# Fitting a nanobody to the helices of hemerythrin

A glycine sits within a helix of hemerythrin, the oxygen carrier of Themiste dyscrita, leaving an opening among bulkier neighbours. Our starting nanobody is modelled over this spot. Every structure here, and every gain, loss or tie in binding, is a computational estimate rather than a measurement.

Target: GFPIPDPYCWDISFRTFYTIVDDEHKTLFNGILLLSQADNADHLNELRRCTGKHFLNEQQLMQASQYAGYAEHKKAHDDFIHKLDTWDGDVTYAKNWLVNHIKTIDFKYRGKI

Starting binder: EVQLVESGGGLVQPGRSLTLSCAASGFTLSNAFMGWYRQAPGKQRELVAAIDSVGTDYADSVKGRFTISRDNAKNSIYLQMNSLRPEDTALYYCAALRYITSSVYWGQGTQVTVSS

Predicted structure:
């Protein structure tokens, strides 16, 4: 796996070079950080909202470009959405998921969407 | 079957107002991230406003002028567009991402033209 930043924060190593996507990733890092500091309904709902916005925007870009990896990418999104829907307090899962998702799955679409 | 049907577009003069409506069927809005997107000719589609059960979000270019709202009883979202400018001219789409999965749904769009 990839190293988890400490403090948990977006840095330039996560850059996809799509400004909208990179900005949304920053909000996901912040949402997970807040949830790690206090696991409550307000923080979880804010993370869900940021996730929904980001997945909709990112999937729109993939669909508009007819990105060949869309189905596989969406499955990874389904897994995270499901985890938030059935939230059990596993912040470590969320931290690892975001880091690995960006650096393995998101990076595949650079230059293609 | 999931459907999103937009209405309320039209030709208006700069400075005027329009209200767009999006009626959803096949799912309940309370479990979805809903948004209005717009696409001008030759441009990428962009998120204009978004709403879910806990909050809203707006593009900087429309903040203070546009308001998204939701009516759960009618299973519909709305976009109140005030102080319209020529650069708001676009095809406006209703979009949804359901929180059970990351499935994305789009309406067919409604045209808004702001012209003197």
């Amino acid at each position: 796996g990839f190293p988890i930043p400490d403090p948990y924060c977006w840095d330039i190593s996560f850059r996809t070079f799509y400004t909208i996507v990179d900005d949304e990733h920053k909000t996901l890092f912040n949402g997970i950080l807040l949830l790690s500091q206090a696991d409550n309904a307000d923080h979880l709902n804010e993370l869900r909202r940021c996730t929904g916005k980001h997945f909709l925007n990112e999937q729109q870009l993939m669909q508009a470009s007819q990105y060949a990896g869309y189905a596989e990418h969406k499955k990874a999104h389904d897994d995270f959405i499901h985890k938030l829907d059935t939230w059990d307090g596993d912040v470590t899962y969320a931290k690892n998921w975001l880091v690995n998702h960006i650096k393995t799955i998101d990076f595949k679409y650079r230059g293609k969407i | 079957e999931v459907q999103l049907v937009e209405s309320g577009g039209g030709l208006v003069q700069p400075g005027r107002s329009l209200t767009l409506s999006c009626a959803a069927s096949g799912f309940t809005l309370s479990n979805a991230f809903m948004g209005w997107y717009r696409q001008a000719p030759g441009k990428q589609r962009e998120l204009v406003a978004a709403i879910d059960s806990v909050g809203t979000d707006y593009a900087d270019s429309v903040k203070g002028r546009f308001t998204i709202s939701r009516d759960n009883a009618k299973n519909s979202i709305y976009l109140q567009m005030n102080s319209l400018r020529p650069e708001d001219t676009a095809l406006y789409y209703c979009a949804a991402l359901r929180y059970i999965t990351s499935s994305v749904y789009w309406g067919q769009g409604t045209q808004v033209t702001v012209s003197s």

Numbering runs sequentially along each chain, not by an antibody scheme. The glycine is target G52, flanked by hydrophobic F55 and L56 and positively charged R49 and K53. All substitutions are in the binder, and each design is built on and compared with the best so far, the incumbent.

## The hydrophobic centre and its borders

Problem: Binder L97 rests on target F55 and L56, and binder V104 on target L56 and Q59. Would the CDR3 pair L97F and V104T bind better or worse than the start?

Solution: Better, by prediction, and both carry forward. F97 keeps the leucine's partners and adds target G52 and I81, while T104 retains L56. The flat ring plausibly fills the space over the glycine, though neither substitution can be credited alone.

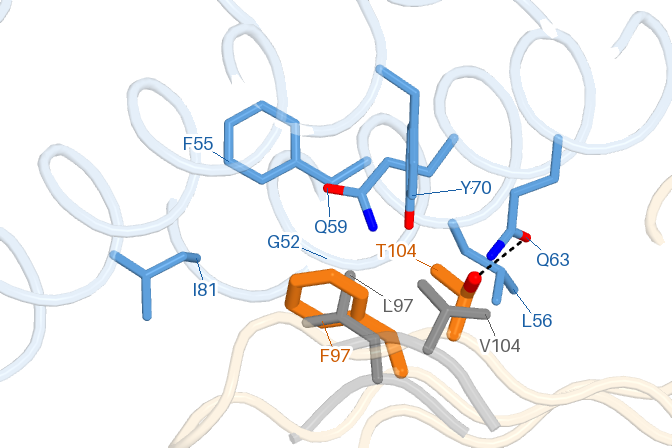
L97F and V104T near target G52, F55, L56 and I81, with old side chains gray, new ones orange and target residues blue. Each close-up shows one of several predicted models, with close polar atoms joined by dashes; the text goes by what most predictions agree on, which may be fewer bonds.

Problem: In CDR1, F33 covers target R49, G52, K53 and L56. Predict the consequence of F33E for target engagement.

Solution: Probably far weaker engagement. No reliable pose emerges. Despite the positive charges nearby, this position likely needs a nonpolar group against the helix.

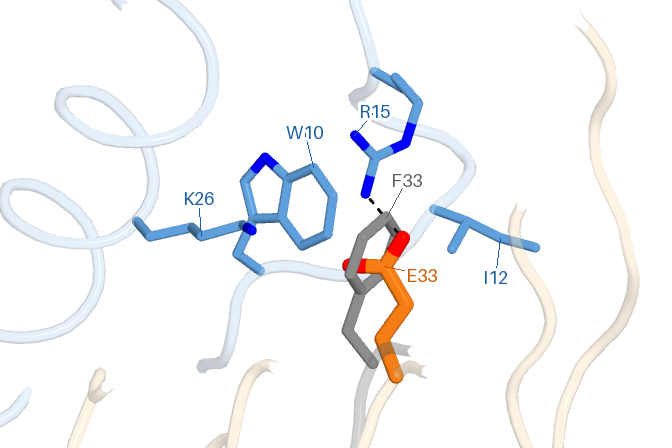
F33E, shown with target W10, I12, R15 and K26.

Problem: Binder F97 touches target G52, F55, L56 and I81. Does F97I outperform the incumbent?

Solution: No, it is predicted to underperform badly, and its placement is uncertain. The smaller, branched isoleucine probably cannot span the same patch.

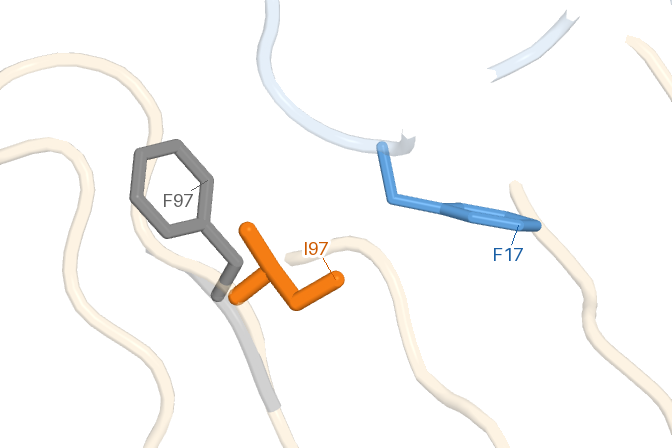
F97I, shown with target F17.

Problem: In CDR2, D52 forms a salt bridge with target R49; in CDR3, S102 hydrogen-bonds to target D78 and, through its backbone, Q59. Evaluate D52E with S102A: better binder, worse or equivalent?

Solution: A much worse predicted binder, with no dependable pose. Lengthening the acid or removing the hydroxyl could each disrupt a polar contact.

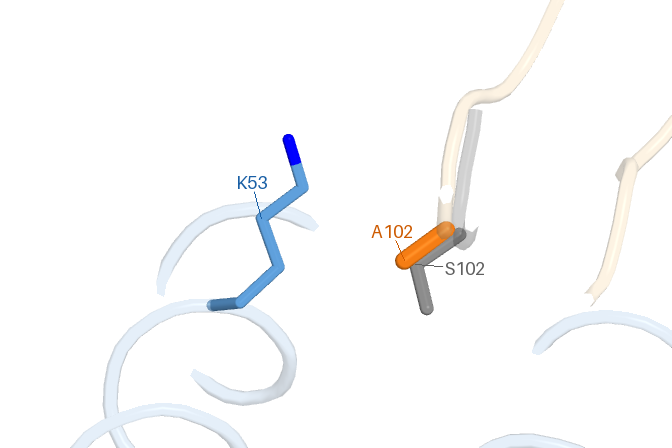
S102A, shown with target K53.

Problem: Binder F33 lies across target R49, G52, K53 and L56. Can F33W out-bind the incumbent?

Solution: No, it is expected to fall far short. The complex is poorly defined, perhaps because the larger ring crowds the helix.

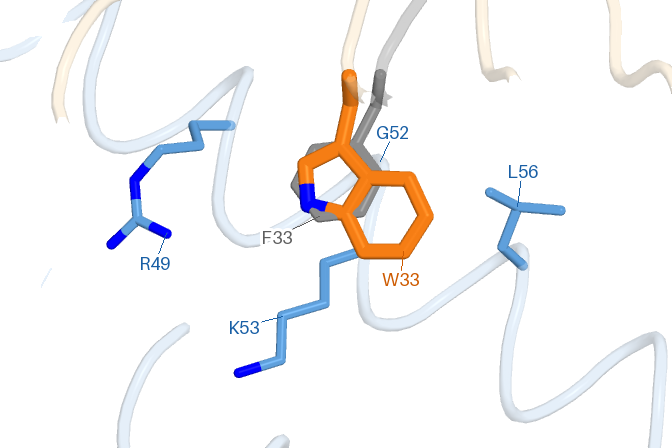
F33W, shown with target R49, G52, K53 and L56.

Problem: Binder F33 sits over target G52 and shares target L56 with binder T104. What does F33E with T104H do to binding?

Solution: It severely impairs predicted binding. The nanobody moves elsewhere, with E33 touching target W10 and forming salt bridges to R15 and K26, and H104 hydrogen-bonding to target D23. These contacts apparently cannot replace the original interface.

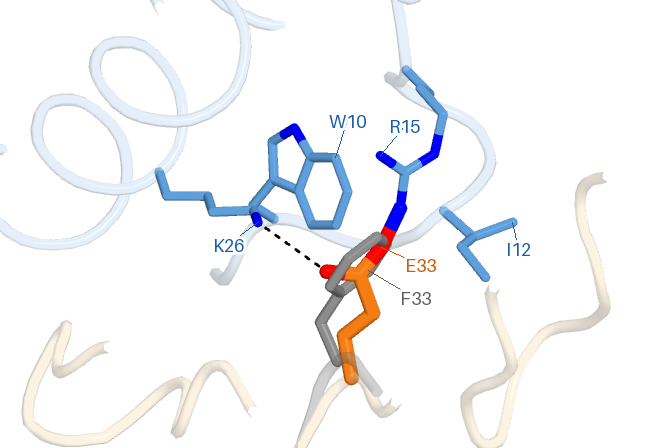
F33E, shown with target W10, I12, R15 and K26.

## Along CDR2 and CDR3

Problem: Binder T56 grazes target R49, and the backbone of binder T101 hydrogen-bonds to target K74. Would T56E with T101R bind better or worse than the incumbent?

Solution: Far worse in the prediction, with no trustworthy pose. Arginine may be repelled by target K74, but the glutamate could also be responsible.

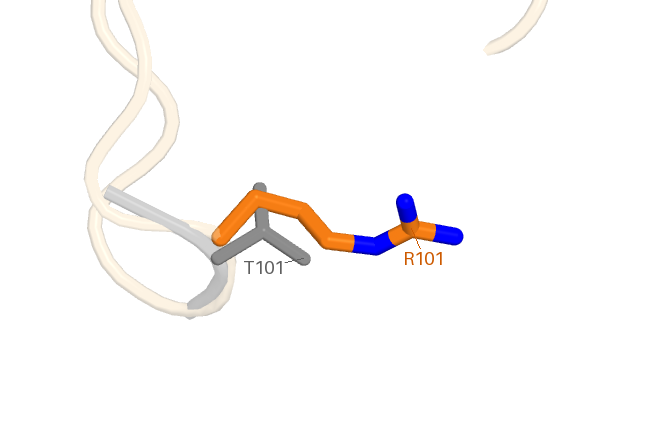
T101R, with no target residue close enough to be drawn.

Problem: Binder S102 hydrogen-bonds to target D78 through its side chain and Q59 through its backbone. Predict the consequence of S102A alone.

Solution: Probably much weaker engagement, and the binder finds no clear placement. Alanine lacks only the hydroxyl, suggesting that the bond to target D78 anchors the loop. This loss could suffice to explain the earlier pair, leaving D52E unjudged.

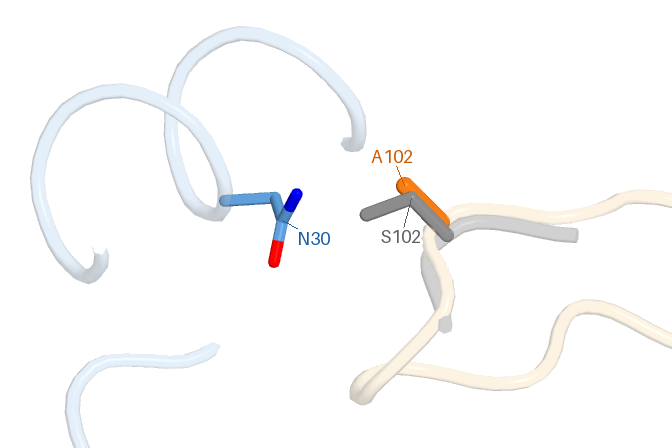
S102A, shown with target N30.

Problem: In CDR2, G55 only brushes target R49. Does G55D outperform the incumbent?

Solution: No, its computed binding is far poorer and its pose unresolved. So faint a contact does not explain this; the turn may need a backbone shape that glycine adopts easily.

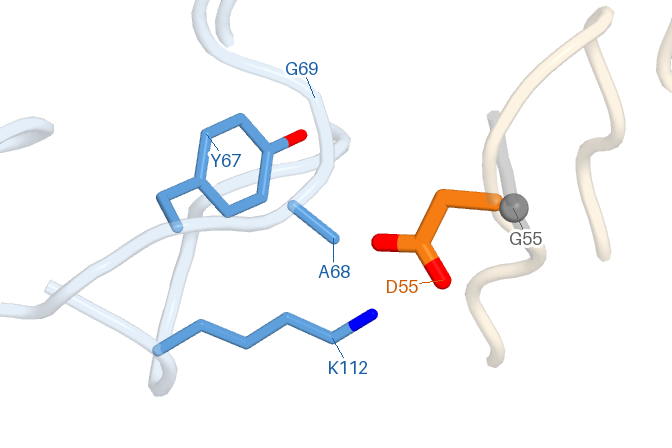
G55D, shown with target Y67, A68, G69 and K112.

Problem: Binder F97 spans target G52, F55, L56 and I81. Evaluate F97S: better, worse or equivalent?

Solution: A far worse binder by prediction, lacking a credible pose. Together with F97I, this suggests that the patch rewards a broad hydrophobic surface.

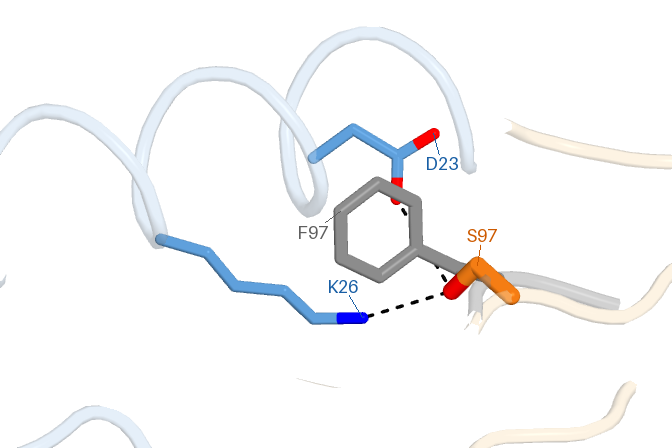
F97S, shown with target D23 and K26.

Problem: In CDR3, S103 sits just within reach of target K74. Can S103D out-bind the incumbent?

Solution: Yes, it is predicted to, and it becomes the incumbent. D103 forms a salt bridge with target K74, and binder S102 gains a hydrogen bond to that lysine. The charge pairing probably outweighs lost packing elsewhere, including that of binder F97 on target F55.

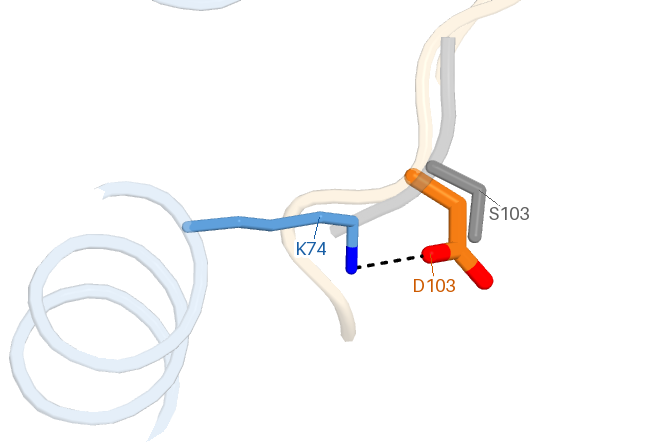
S103D, shown with target K74.

## Where CDR1 meets the helix

Problem: Binder F33 now leans on target R49 and K53, while binder T101 skims target D78 and I81. What does F33L with T101S do to binding?

Solution: It slightly enhances predicted binding, and both join the incumbent. L33 touches target G52 and K53, S101 remains peripheral, and binder D57 gains a salt bridge to target R49, while some other contacts lapse. Leucine may preserve nonpolar cover and leave its neighbours more room, but its contribution is not isolated.

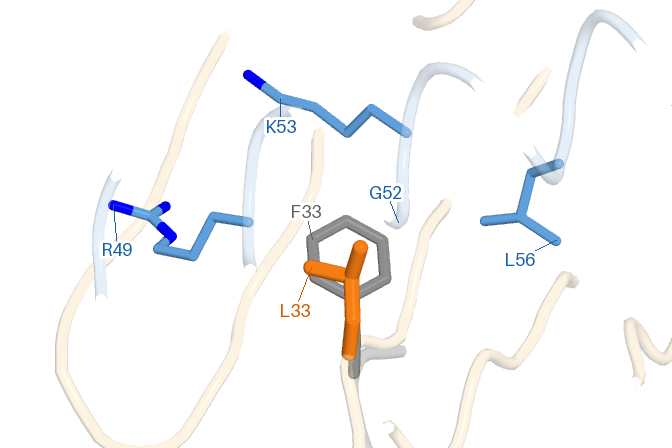
F33L, shown with target R49, G52, K53 and L56.

Problem: Binder L33 meets target G52 and K53, and binder D52 pairs with target R49. Would L33T with D52Y bind better or worse?

Solution: Much worse, as computed, with no convincing pose. Threonine offers less nonpolar surface and tyrosine cannot form the salt bridge; either loss might be decisive.

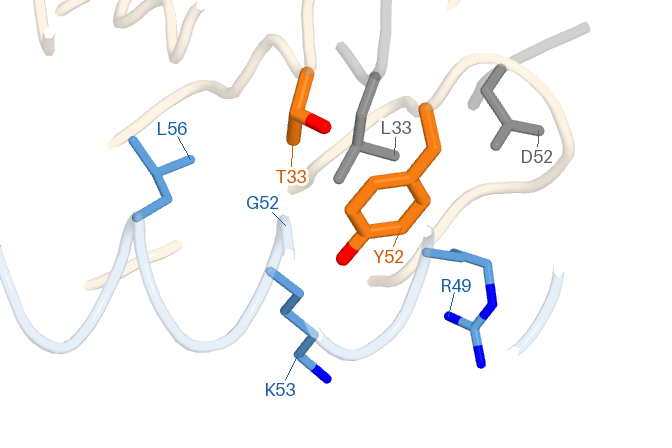
L33T and D52Y, shown with target R49, G52, K53 and L56.

## The tip of CDR3

Problem: Binder S102 now hydrogen-bonds to target Q59, K74 and D78 and nestles against H77. Predict the consequence of S102L.

Solution: Probably far weaker engagement. The binder cannot be placed reliably, likely because leucine removes the hydroxyl and forces bulk into a tight polar site.

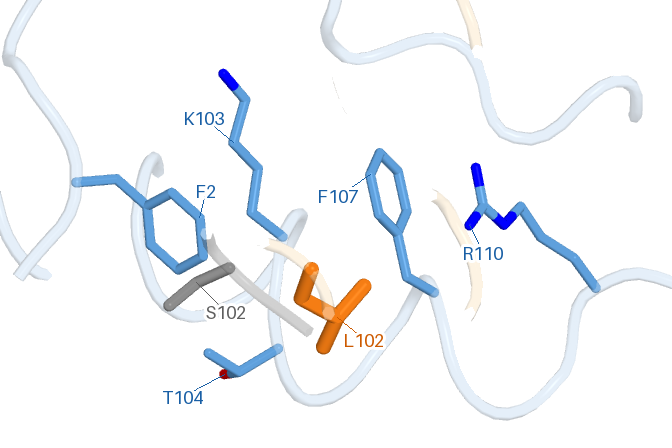
S102L, shown with target F2, K103, F107 and R110.

Problem: Binder I100 lightly touches target I81, while binder S102 bonds to target Q59, K74 and D78. Does I100S with S102T outperform the incumbent?

Solution: No, it is predicted to underperform. S100 makes no consistent contact. T102 still bonds to target Q59, K74 and D78, and presses on F55, H77 and I81. Its hydroxyl may explain why the loss is milder than with alanine or leucine; the cost could come from its extra methyl or from I100S.

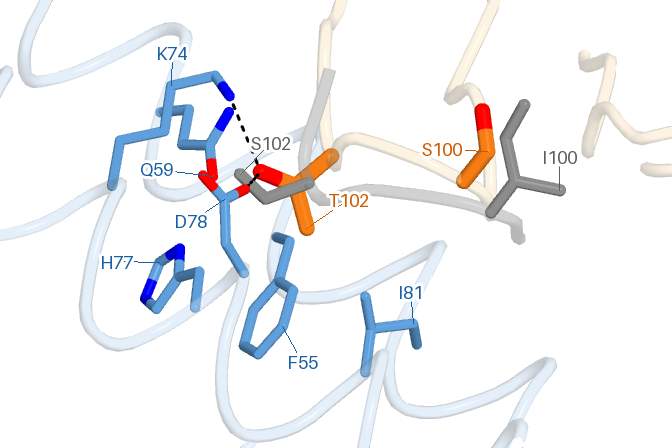
I100S and S102T, shown with target Q59, K74, H77, D78 and I81.

## The whole interface

The best design carries F33L, L97F, T101S, S103D and V104T, and is predicted to bind far better than the start.

Final binder: EVQLVESGGGLVQPGRSLTLSCAASGFTLSNALMGWYRQAPGKQRELVAAIDSVGTDYADSVKGRFTISRDNAKNSIYLQMNSLRPEDTALYYCAAFRYISSDTYWGQGTQVTVSS

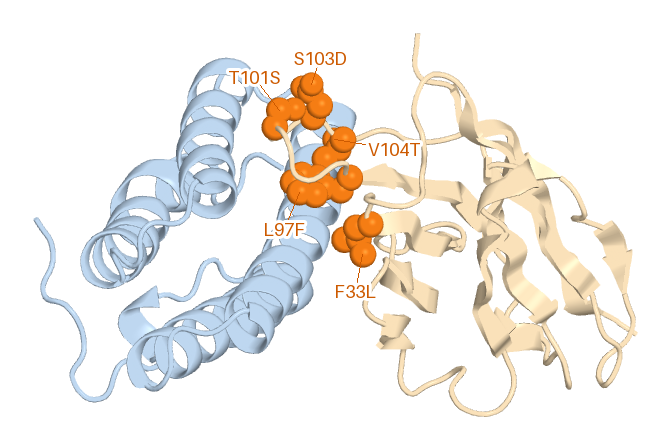
The final complex, with the target pale blue, the binder pale orange and side chains that differ from the start as orange spheres.

At the centre, the predictions favor nonpolar cover over target G52, F55, L56 and I81, with phenylalanine at binder position 97 and leucine or phenylalanine at 33. The binder's framework residues Y37 and W106 help enclose target L56.

Around that centre, they favor a small hydroxyl, serine, at binder 102 facing target K74 and D78. They also favor aspartates opposite the positive charges: binder 103 for target K74, 52 for target R49, and 57 for target R49 and K53.

They argue against glutamate or tryptophan at 33, isoleucine or serine at 97, and losing the hydroxyl at 102. A nearby positive charge is not enough to justify adding an acid: at binder position 55, the predictions favor keeping glycine.